The nanobody in these trials covers a largely hydrophobic patch on a cytochrome c domain-containing protein from an Acidobacteriota bacterium, where a short stretch of helix meets neighbouring loops. All structures and outcomes are computed rather than measured, so any gain, loss or retention of binding is a computational prediction.

Target: MKRVCYIFPVLMLAGGLAWSLRTRADEKPDGAALFRSKCSMCHGVDGKGFAAIKTPDFTDPKVQAAITDKEMTAIIKEGKKGTVMAPFADKLKDDEIEALVKFIRSLNSKKNEKEK

Starting nanobody: QVQLQESGGGLVQAGSSLRLACAATGSTFNIVYMGWYRQAPGKQRGMVAIIFTNGFTYYADSVKGRFTISRDNAKNTVYLQMNSLKPEDTATYYCHAIAYQYTGGKVTTADYWGQGTQVTVSS

This is the structural model for those sequences.
């Protein structure tokens, strides 16, 4: 009675796929998507970091308060010597870095303290 | 679930080399990194070396230049090559893995530890 879980996915027609392709026309950088693809391996998908490699917990308000946007931008561009943080200046445009900084700021747990 | 099994520990003289291995089995696709920690009697467990799935490595300062971590992707195995061993390297060495867990539409992390392998370096 089991084992009939097969499907003919090949019948998905080109018409449906055409609607999906237009979503790539948005020129504004998606900071969450960039963080997931470029940063989350070392910073964690939740931005909490890993103590073993000394990556910061971006959900901690004290961490957020200890670094300015200028310093964060410089670290993303230039990396941080003596750490695993490689430079991204040759791999990310300035507006992409700005989108990342905004996303990292959004991880601050003070913004998530709404619930009582 | 991830299971970790260490091998390669032993008793050696100072200046010698050892190679530890850690084989990972189970749900290994979600591993973020694997590595080695060590704990000497009366001390806290400390990081020794870590390797990420993309090949990035990270070392404790006390072992840089002497220890090398590597990964065999086909075998899901990480190695710690320990050269120029010193008496202060004496410890139980633990394999460690961090993996993502996807439960109920959420992502969290889980730690997995091996049982440990003893390395003793005599002077």
């Amino acid at each position: 009675m089991k084992r009939v879980c097969y499907i003919f996915p090949v019948l998905m027609l080109a018409g449906g796929l055409a609607w999906s392709l237009r979503t790539r026309a948005d020129e504004k950088p998606d900071g969450a998507a960039l963080f997931r693809s470029k940063c989350s391996m070392c910073h964690g998908v939740d931005g909490k970091g890993f103590a073993a490699i000394k990556t910061p917990d971006f959900t901690d308000p004290k961490v957020q308060a200890a670094i300015t946007d200028k310093e964060m931008t410089a670290i993303i561009k230039e990396g941080k010597k003596g750490t695993v943080m490689a430079p991204f200046a040759d791999k990310l445009k300035d507006d992409e870095i700005e989108a990342l900084v905004k996303f990292i700021r959004s991880l601050n747990s003070k913004k998530n303290e709404k619930e009582k | 679930q991830v299971q970790l099994q260490e091998s390669g520990g032993g008793l050696v003289q100072a200046g010698s080399s050892l190679r530890l291995a850690c084989a990972a089995t189970g749900s290994t696709f979600n591993i973020v990194y694997m590595g080695w920690y060590r704990q000497a009697p009366g001390k806290q467990r400390g990081m020794v070396a870590i390797i990420f799935t993309n090949g990035f490595t990270y070392y404790a300062d006390s072992v840089k230049g002497r220890f090398t971590i590597s990964r065999d992707n086909a075998k899901n195995t990480v190695y710690l090559q320990m050269n120029s061993l010193k008496p202060e390297d004496t410890a139980t060495y633990y394999c460690h893995a961090i993996a993502y867990q996807y439960t109920g539409g959420k992502v969290t992390t889980a730690d997995y530890w091996g049982q440990g392998t003893q390395v003793t370096v005599s002077s």

Numbering runs sequentially along each chain rather than following an antibody scheme. All swaps are in the binder, and target residues are marked as such. Each trial is made from and compared with the reference, the best design so far, which is initially the starting nanobody.

Q: Trial 1 swaps Y to W at position 33, F to I at 52 and T to M at 53. Y33 in CDR1 rests on target F50. In CDR2, F52 lies against target M41, C42 and I53, while T53 grazes target M41. How does the variant rank?

A: It ranks worse, and the model cannot place it reliably. Isoleucine may cover the hydrophobic patch less well than a ring, but any of the three swaps could be responsible.

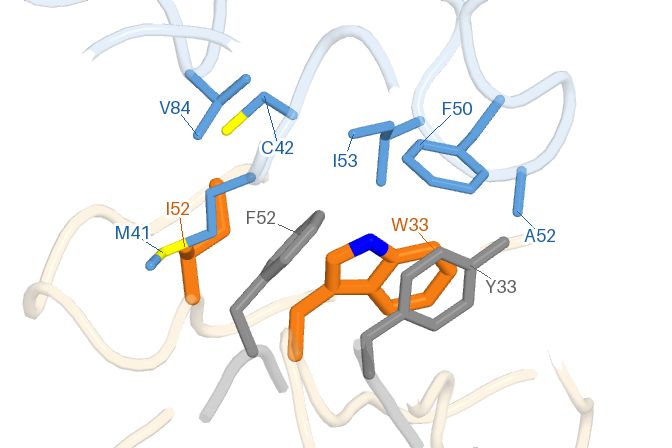
Y to W at 33 and F to I at 52 near target M41, C42, F50 and I53, with old side chains gray, new ones orange and target residues blue. In every panel, a dashed line is a polar contact in that particular model; a bond that most other predictions lack is treated as absent in the text.

Q: Trial 2 swaps Y to W at position 33, Y to V at 58 and Y to P at 100. Y33 touches target F50, and Y58 covers target A52, I53 and V84. Y100 in CDR3 leans on target V45 and hydrogen-bonds to the backbone of target S40 and V45. What happens?

A: This also ranks worse, with no dependable binding mode. Valine has less reach than tyrosine and proline cannot donate a hydrogen bond, so there are several plausible causes.

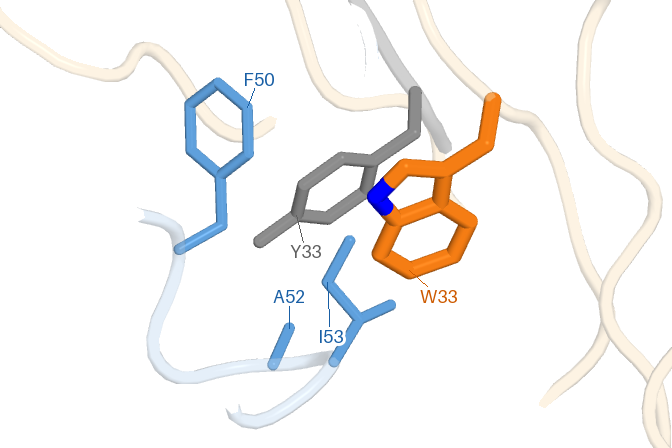
Y to W at 33, beside target F50, A52 and I53.

Q: Trial 3 swaps I to T at position 50, Y to W at 58 and I to N at 98. Binder I50 meets target I53, Y58 covers target A52, I53 and V84, and I98 sits on target F50. What is the result?

A: The variant ranks worse and its placement is uncertain. Putting polar groups against hydrophobic partners at 50 and 98 may be costly, and the tryptophan cannot be judged separately.

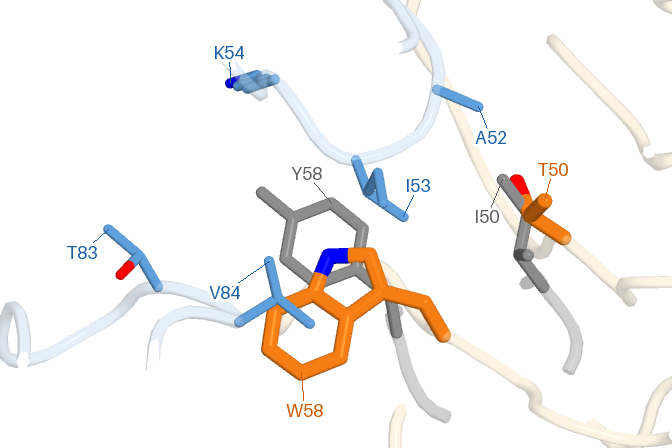
Y to W at 58 and I to T at 50, near target A52, I53, T83 and V84.

Q: Trial 4 swaps Y to F at position 33, T to I at 53 and Y to F at 58. Y33 contacts target F50, T53 brushes target M41, and Y58 contacts target A52, I53 and V84. Does the ranking move?

A: It stays about level, so the reference stands. No trustworthy pose emerges, but both rings survive, and the result suggests that their hydroxyls are dispensable.

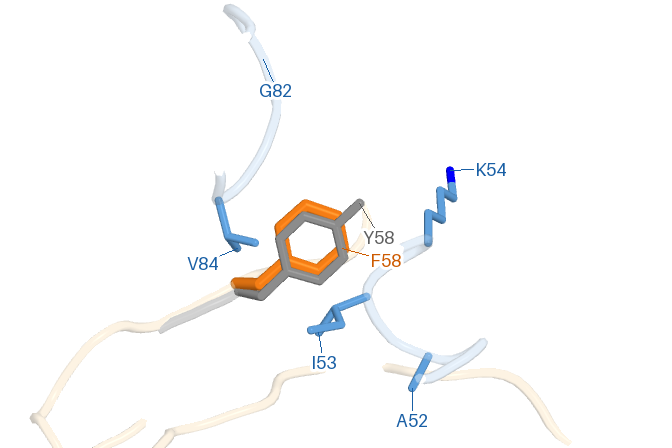
Y to F at 58, overlaid on the reference pose near target A52, I53 and V84.

Q: Trial 5 swaps F to W at position 52 and Y to W at 58. F52 lies against target M41, C42 and I53, and Y58 against target A52, I53 and V84. How does this pair fare?

A: It ranks far better and becomes the reference. W52 covers target M41, C42 and V84 and hydrogen-bonds to the M41 backbone. W58 rests on target T83 and V84 and hydrogen-bonds to the T83 backbone. Framework residues Y37 and M47 now reach target A52 and I53 respectively, while binder V107 leaves target V45.

Tryptophan offers a broad hydrophobic face plus an NH donor, which probably suits a greasy surface with exposed backbone carbonyls. The credit belongs to the pair, since W58 also appeared in the lower-ranked trial 3.

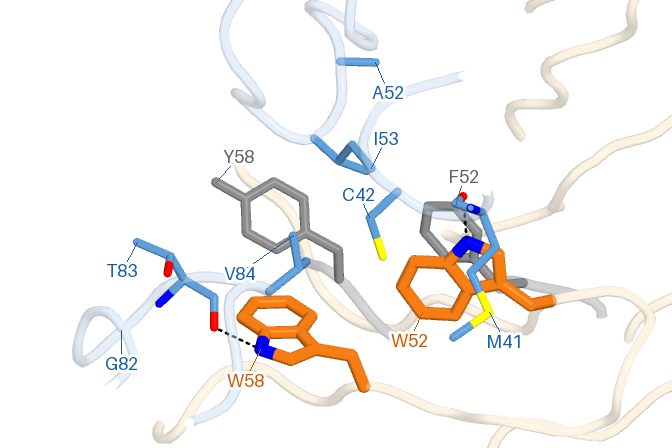
F to W at 52 and Y to W at 58, with target M41, C42, T83 and V84.

Q: Trial 6 swaps W to L at position 52 and W to Q at 58. These tryptophans cover target M41, C42, T83 and V84 and bond to the target backbone. What follows?

A: The design ranks far worse, and no convincing complex is predicted. Leucine is hydrophobic without a donor and glutamine is a donor without a ring, so probably neither can do the whole job.

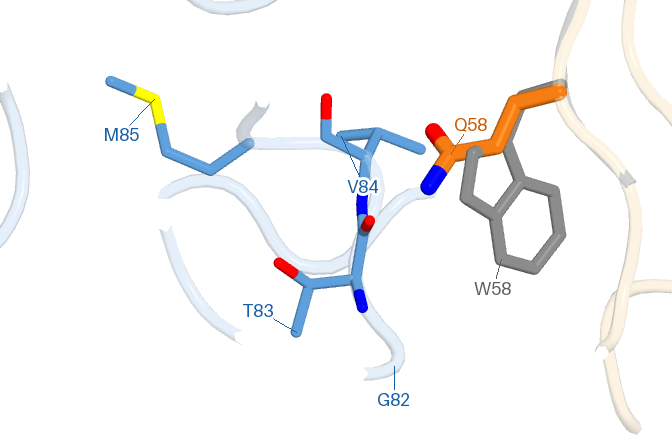
W to Q at 58, overlaid on the reference pose beside target G82, T83 and V84.

Q: Trial 7 swaps I to T at position 50 and T to L at 109. Binder I50 touches target I53, and T109 in CDR3 touches target F50. Where does this land?

A: It ranks far worse, without a reliable pose. Threonine at 50 has now featured in two setbacks, hinting that the position needs a nonpolar side chain, although leucine might also crowd target F50.

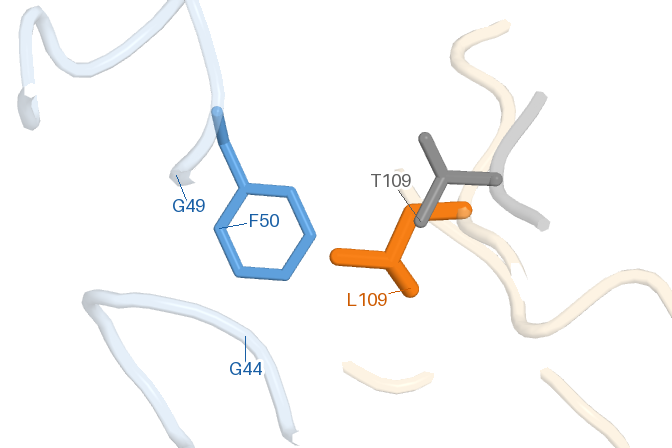
T to L at 109, overlaid on the reference pose near target G44, G49 and F50.

Q: Trial 8 swaps F to S at position 29, Y to F at 33 and F to M at 56. F29 has no lasting target contact, Y33 lies on target F50 and I53, and F56 rests on target M41. What is the verdict?

A: The variant ranks better and takes over as the reference. S29 stays clear of the target, F33 keeps the same partners, and M56 only skims target M41 and C42. Binder V32 loses touch with target F50. Phenylalanine may suit its nonpolar neighbours, but the contacts do not explain the gain.

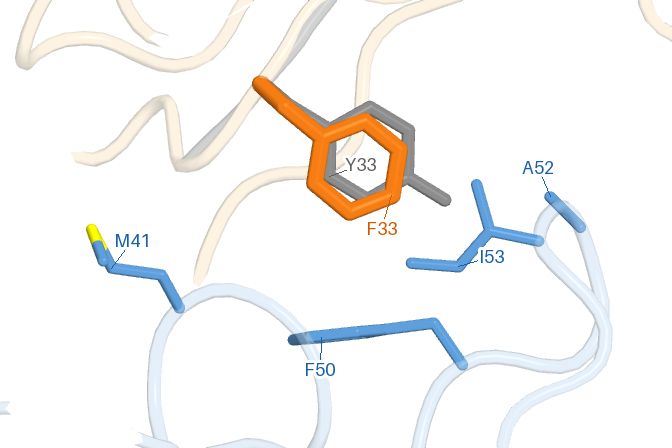
Y to F at 33, with target M41, F50, A52 and I53.

Q: Trial 9 swaps N to R at position 54 and W to H at 58, both in CDR2. N54 sits against target M41, while W58 covers target T83 and V84 and bonds to the T83 backbone. How does it compare?

A: It ranks far worse. R54 finds no stable partner, H58 retains only target V84, and binder M47 separates from target I53. The smaller ring probably cannot reach the backbone, though the lost contact at 54 may matter too.

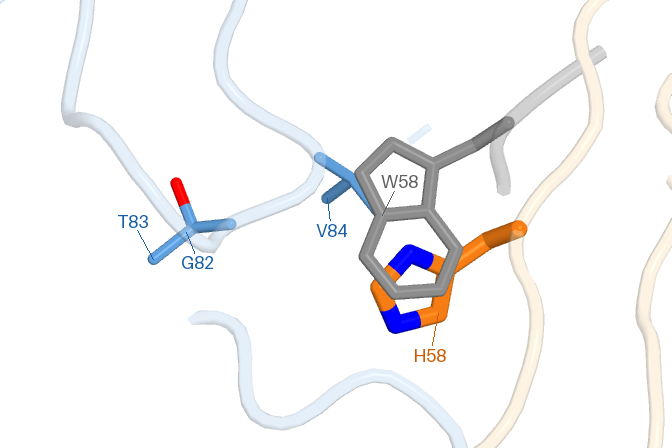
W to H at 58, beside target G82, T83 and V84.

Q: Trial 10 swaps W to L at position 52 and I to V at 98. W52 covers target M41, C42 and V84 and bonds to the M41 backbone, while I98 touches target F50. What comes of it?

A: The result ranks far worse, and the binding mode is unresolved. Leucine at 52, shared with trial 6, is the likelier cause because it gives up both ring and donor, whereas valine trims just one carbon.

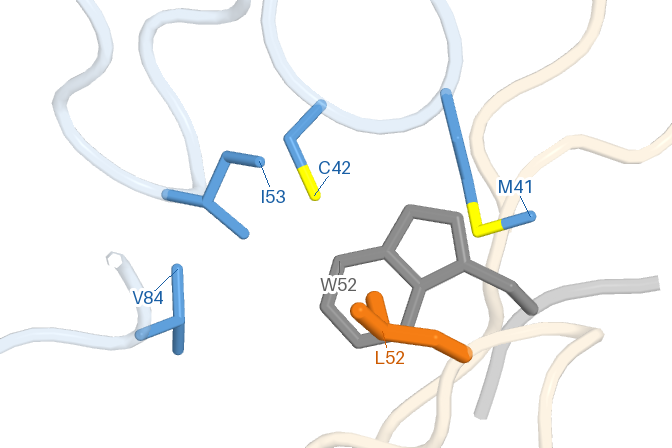
W to L at 52, among target M41, C42, I53 and V84.

Q: Trial 11 swaps N to M at position 54 and H to W at 96. N54 contacts target M41, and H96 in CDR3 contacts target A52. How does the design respond?

A: It ranks far worse and cannot be positioned with confidence. Tryptophan may be too bulky beside target A52, or N54 may help shape CDR2, since both trials replacing it fall sharply.

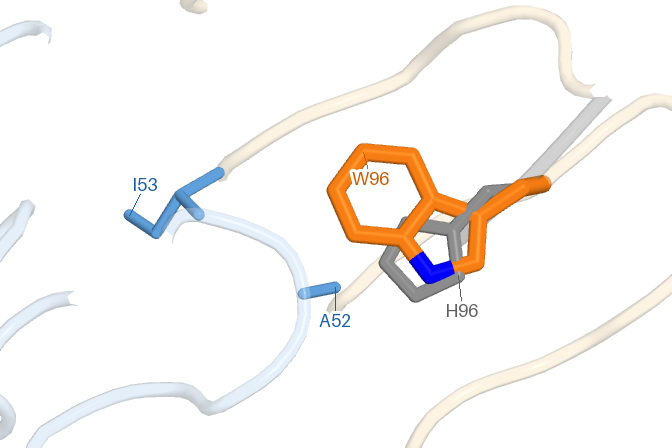
H to W at 96, next to target A52 and I53.

Q: Trial 12 swaps I to L at position 98 and D to E at 111. I98 rests on target F50, and D111 in CDR3 grazes target A52. Is there a difference?

A: The ranking is essentially unchanged, and the reference stays. L98 and E111 keep the same contacts, presumably because each preserves the chemistry of the residue it replaces.

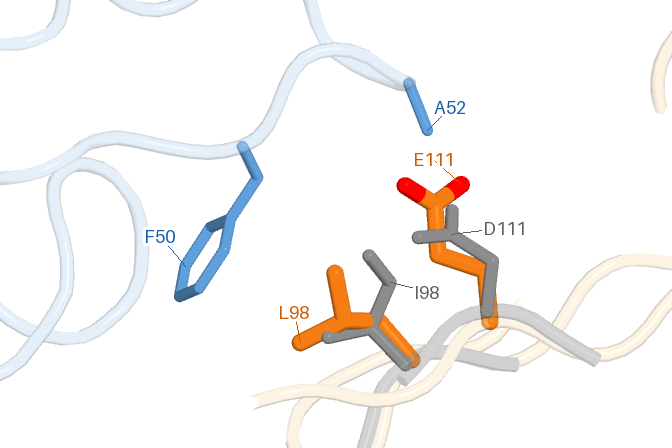
I to L at 98 and D to E at 111, with target F50 and A52.

Q: Trial 13 swaps Y to F at position 100, V to R at 107 and T to W at 109. Y100 lies on target V45 and F50 and bonds to the V45 backbone. In this reference V107 touches target V45, and T109 touches target F50. What happens?

A: The variant ranks worse. W109 still meets target F50, but F100 and R107 hold no consistent contact. The tyrosine hydroxyl may anchor its ring, and charged arginine is a poor match for valine, so either loss could contribute.

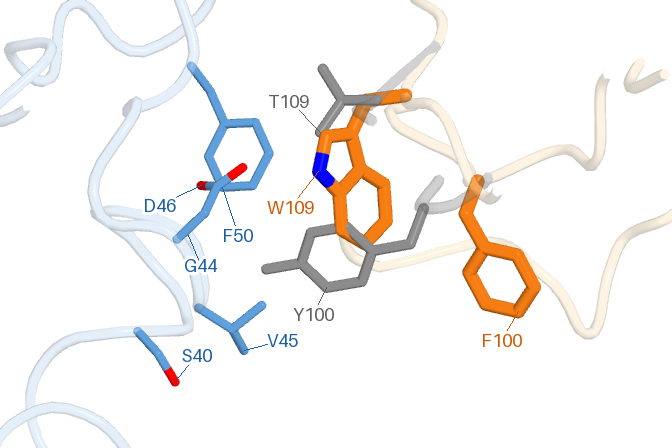
Y to F at 100 and T to W at 109, near target V45 and F50.

Q: Trial 14 swaps F to S at position 33, I to N at 98 and Y to S at 100. All three originals touch target F50. F33 also meets target I53, and Y100 contacts and bonds to target V45. How does it rank?

A: Far worse than the reference. S33 disengages, S100 scarcely reaches target F50, and only N98 stays against it. Small polar side chains probably leave that ring poorly buried.

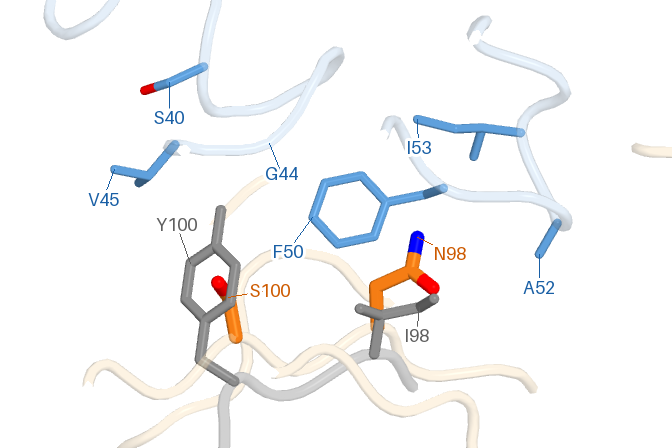
Y to S at 100 and I to N at 98, around target V45 and F50.

Q: Trial 15 swaps Y to R at position 100 and D to E at 111. Y100 rests on target V45 and F50 and bonds to the V45 backbone, while D111 brushes target A52. What is the outcome?

A: It ranks far worse, even though R100 forms a salt bridge with target D46, bonds to the backbone of target G49 and touches target F50. Binder Y102 picks up target V45, T109 loses target F50, and E111 still brushes target A52. Since E111 seemed harmless in trial 12, arginine is the main suspect. A surface salt bridge may not repay the loss of a well-fitted ring.

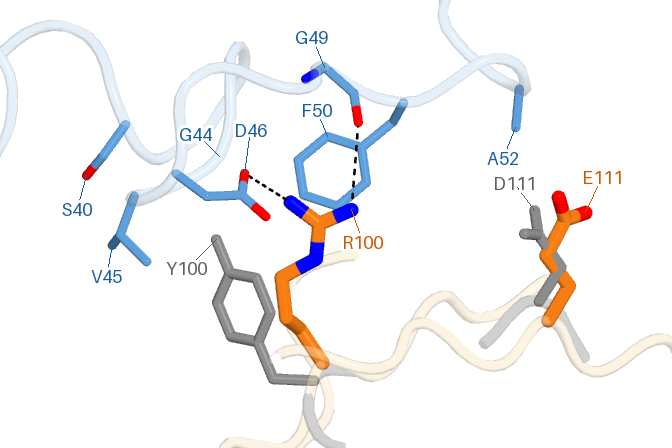
Y to R at 100 and D to E at 111, with target V45, D46, G49, F50 and A52.

Q: Trial 16 swaps F to D at position 33 and D to H at 111. F33 lies against target F50 and I53, and D111 skims target A52. How does this fare?

A: The design ranks far worse, with no credible pose. Burying aspartate against hydrophobic residues is the probable penalty, although the histidine is not tested alone.

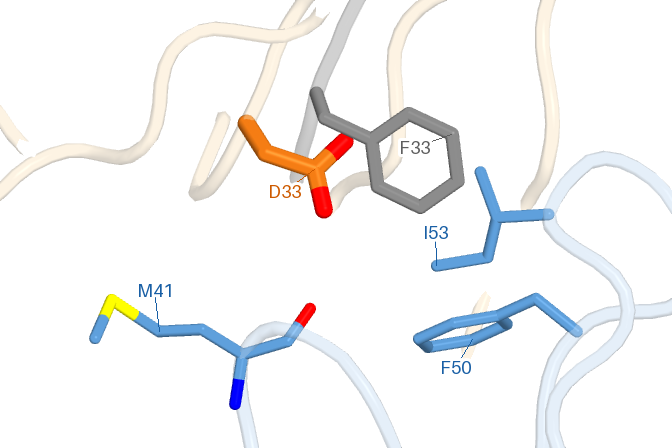
F to D at 33, near target M41, F50 and I53.

Q: Trial 17 swaps I to V at position 98 and T to A at 109. Both originals sit against target F50. Where does the variant stand?

A: It ranks better and becomes the reference. V98 and A109 both remain on target F50. Smaller nonpolar groups may let that ring settle more comfortably, though the unchanged partners offer no clear explanation. Valine's presence here strengthens the case against leucine at 52 in trial 10.

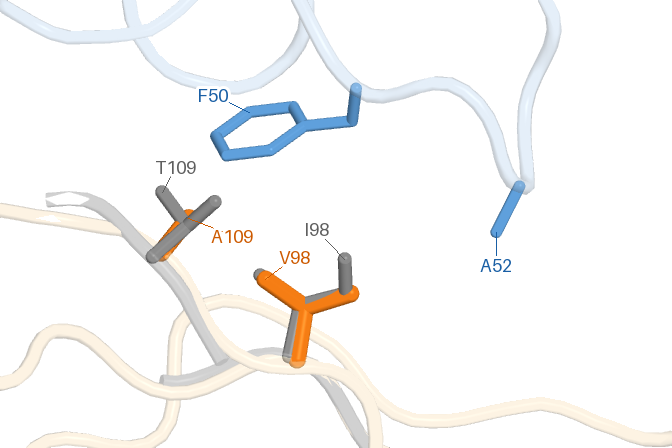
I to V at 98 and T to A at 109, with target F50 and A52.

The best design overall carries the swaps from trials 5, 8 and 17, giving S29, F33, W52, M56, W58, V98 and A109. It ranks far better than the start, and its predicted interface is moderately confident.

Final nanobody: QVQLQESGGGLVQAGSSLRLACAATGSTSNIVFMGWYRQAPGKQRGMVAIIWTNGMTWYADSVKGRFTISRDNAKNTVYLQMNSLKPEDTATYYCHAVAYQYTGGKVTAADYWGQGTQVTVSS

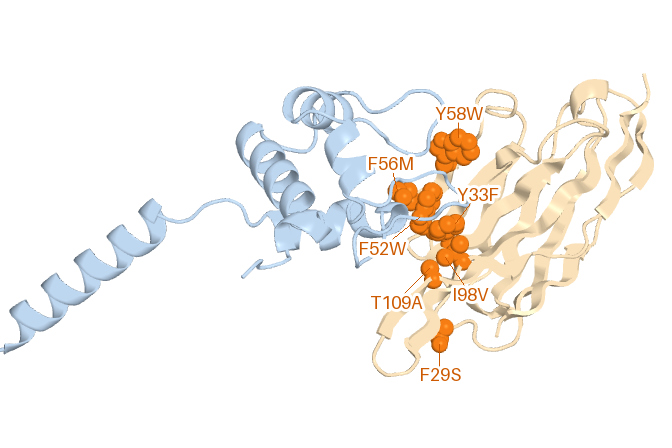
The final complex, with the target pale blue, the binder pale orange and side chains that differ from the start as orange spheres.

Against this target, the predictions favor hydrophobic coverage anchored by hydrogen bonds to backbone. They point to tryptophans at binder positions 52 and 58, spanning target M41, C42, T83 and V84, and to tyrosine at 100, bonding to target V45. Around target F50 they favor an aromatic ring at 33 and compact nonpolar side chains at 98 and 109. Binder I50 and M47 cover target I53, Y37 and H96 meet target A52, and N54 and M56 meet target M41.

The predictions disfavor smaller replacements for either tryptophan, loss of Y100 even in exchange for a salt bridge, small polar or charged residues at 33, and threonine at 50. Replacing N54 or enlarging H96 also looks risky. Because every trial combines swaps, these preferences for individual positions remain inferences.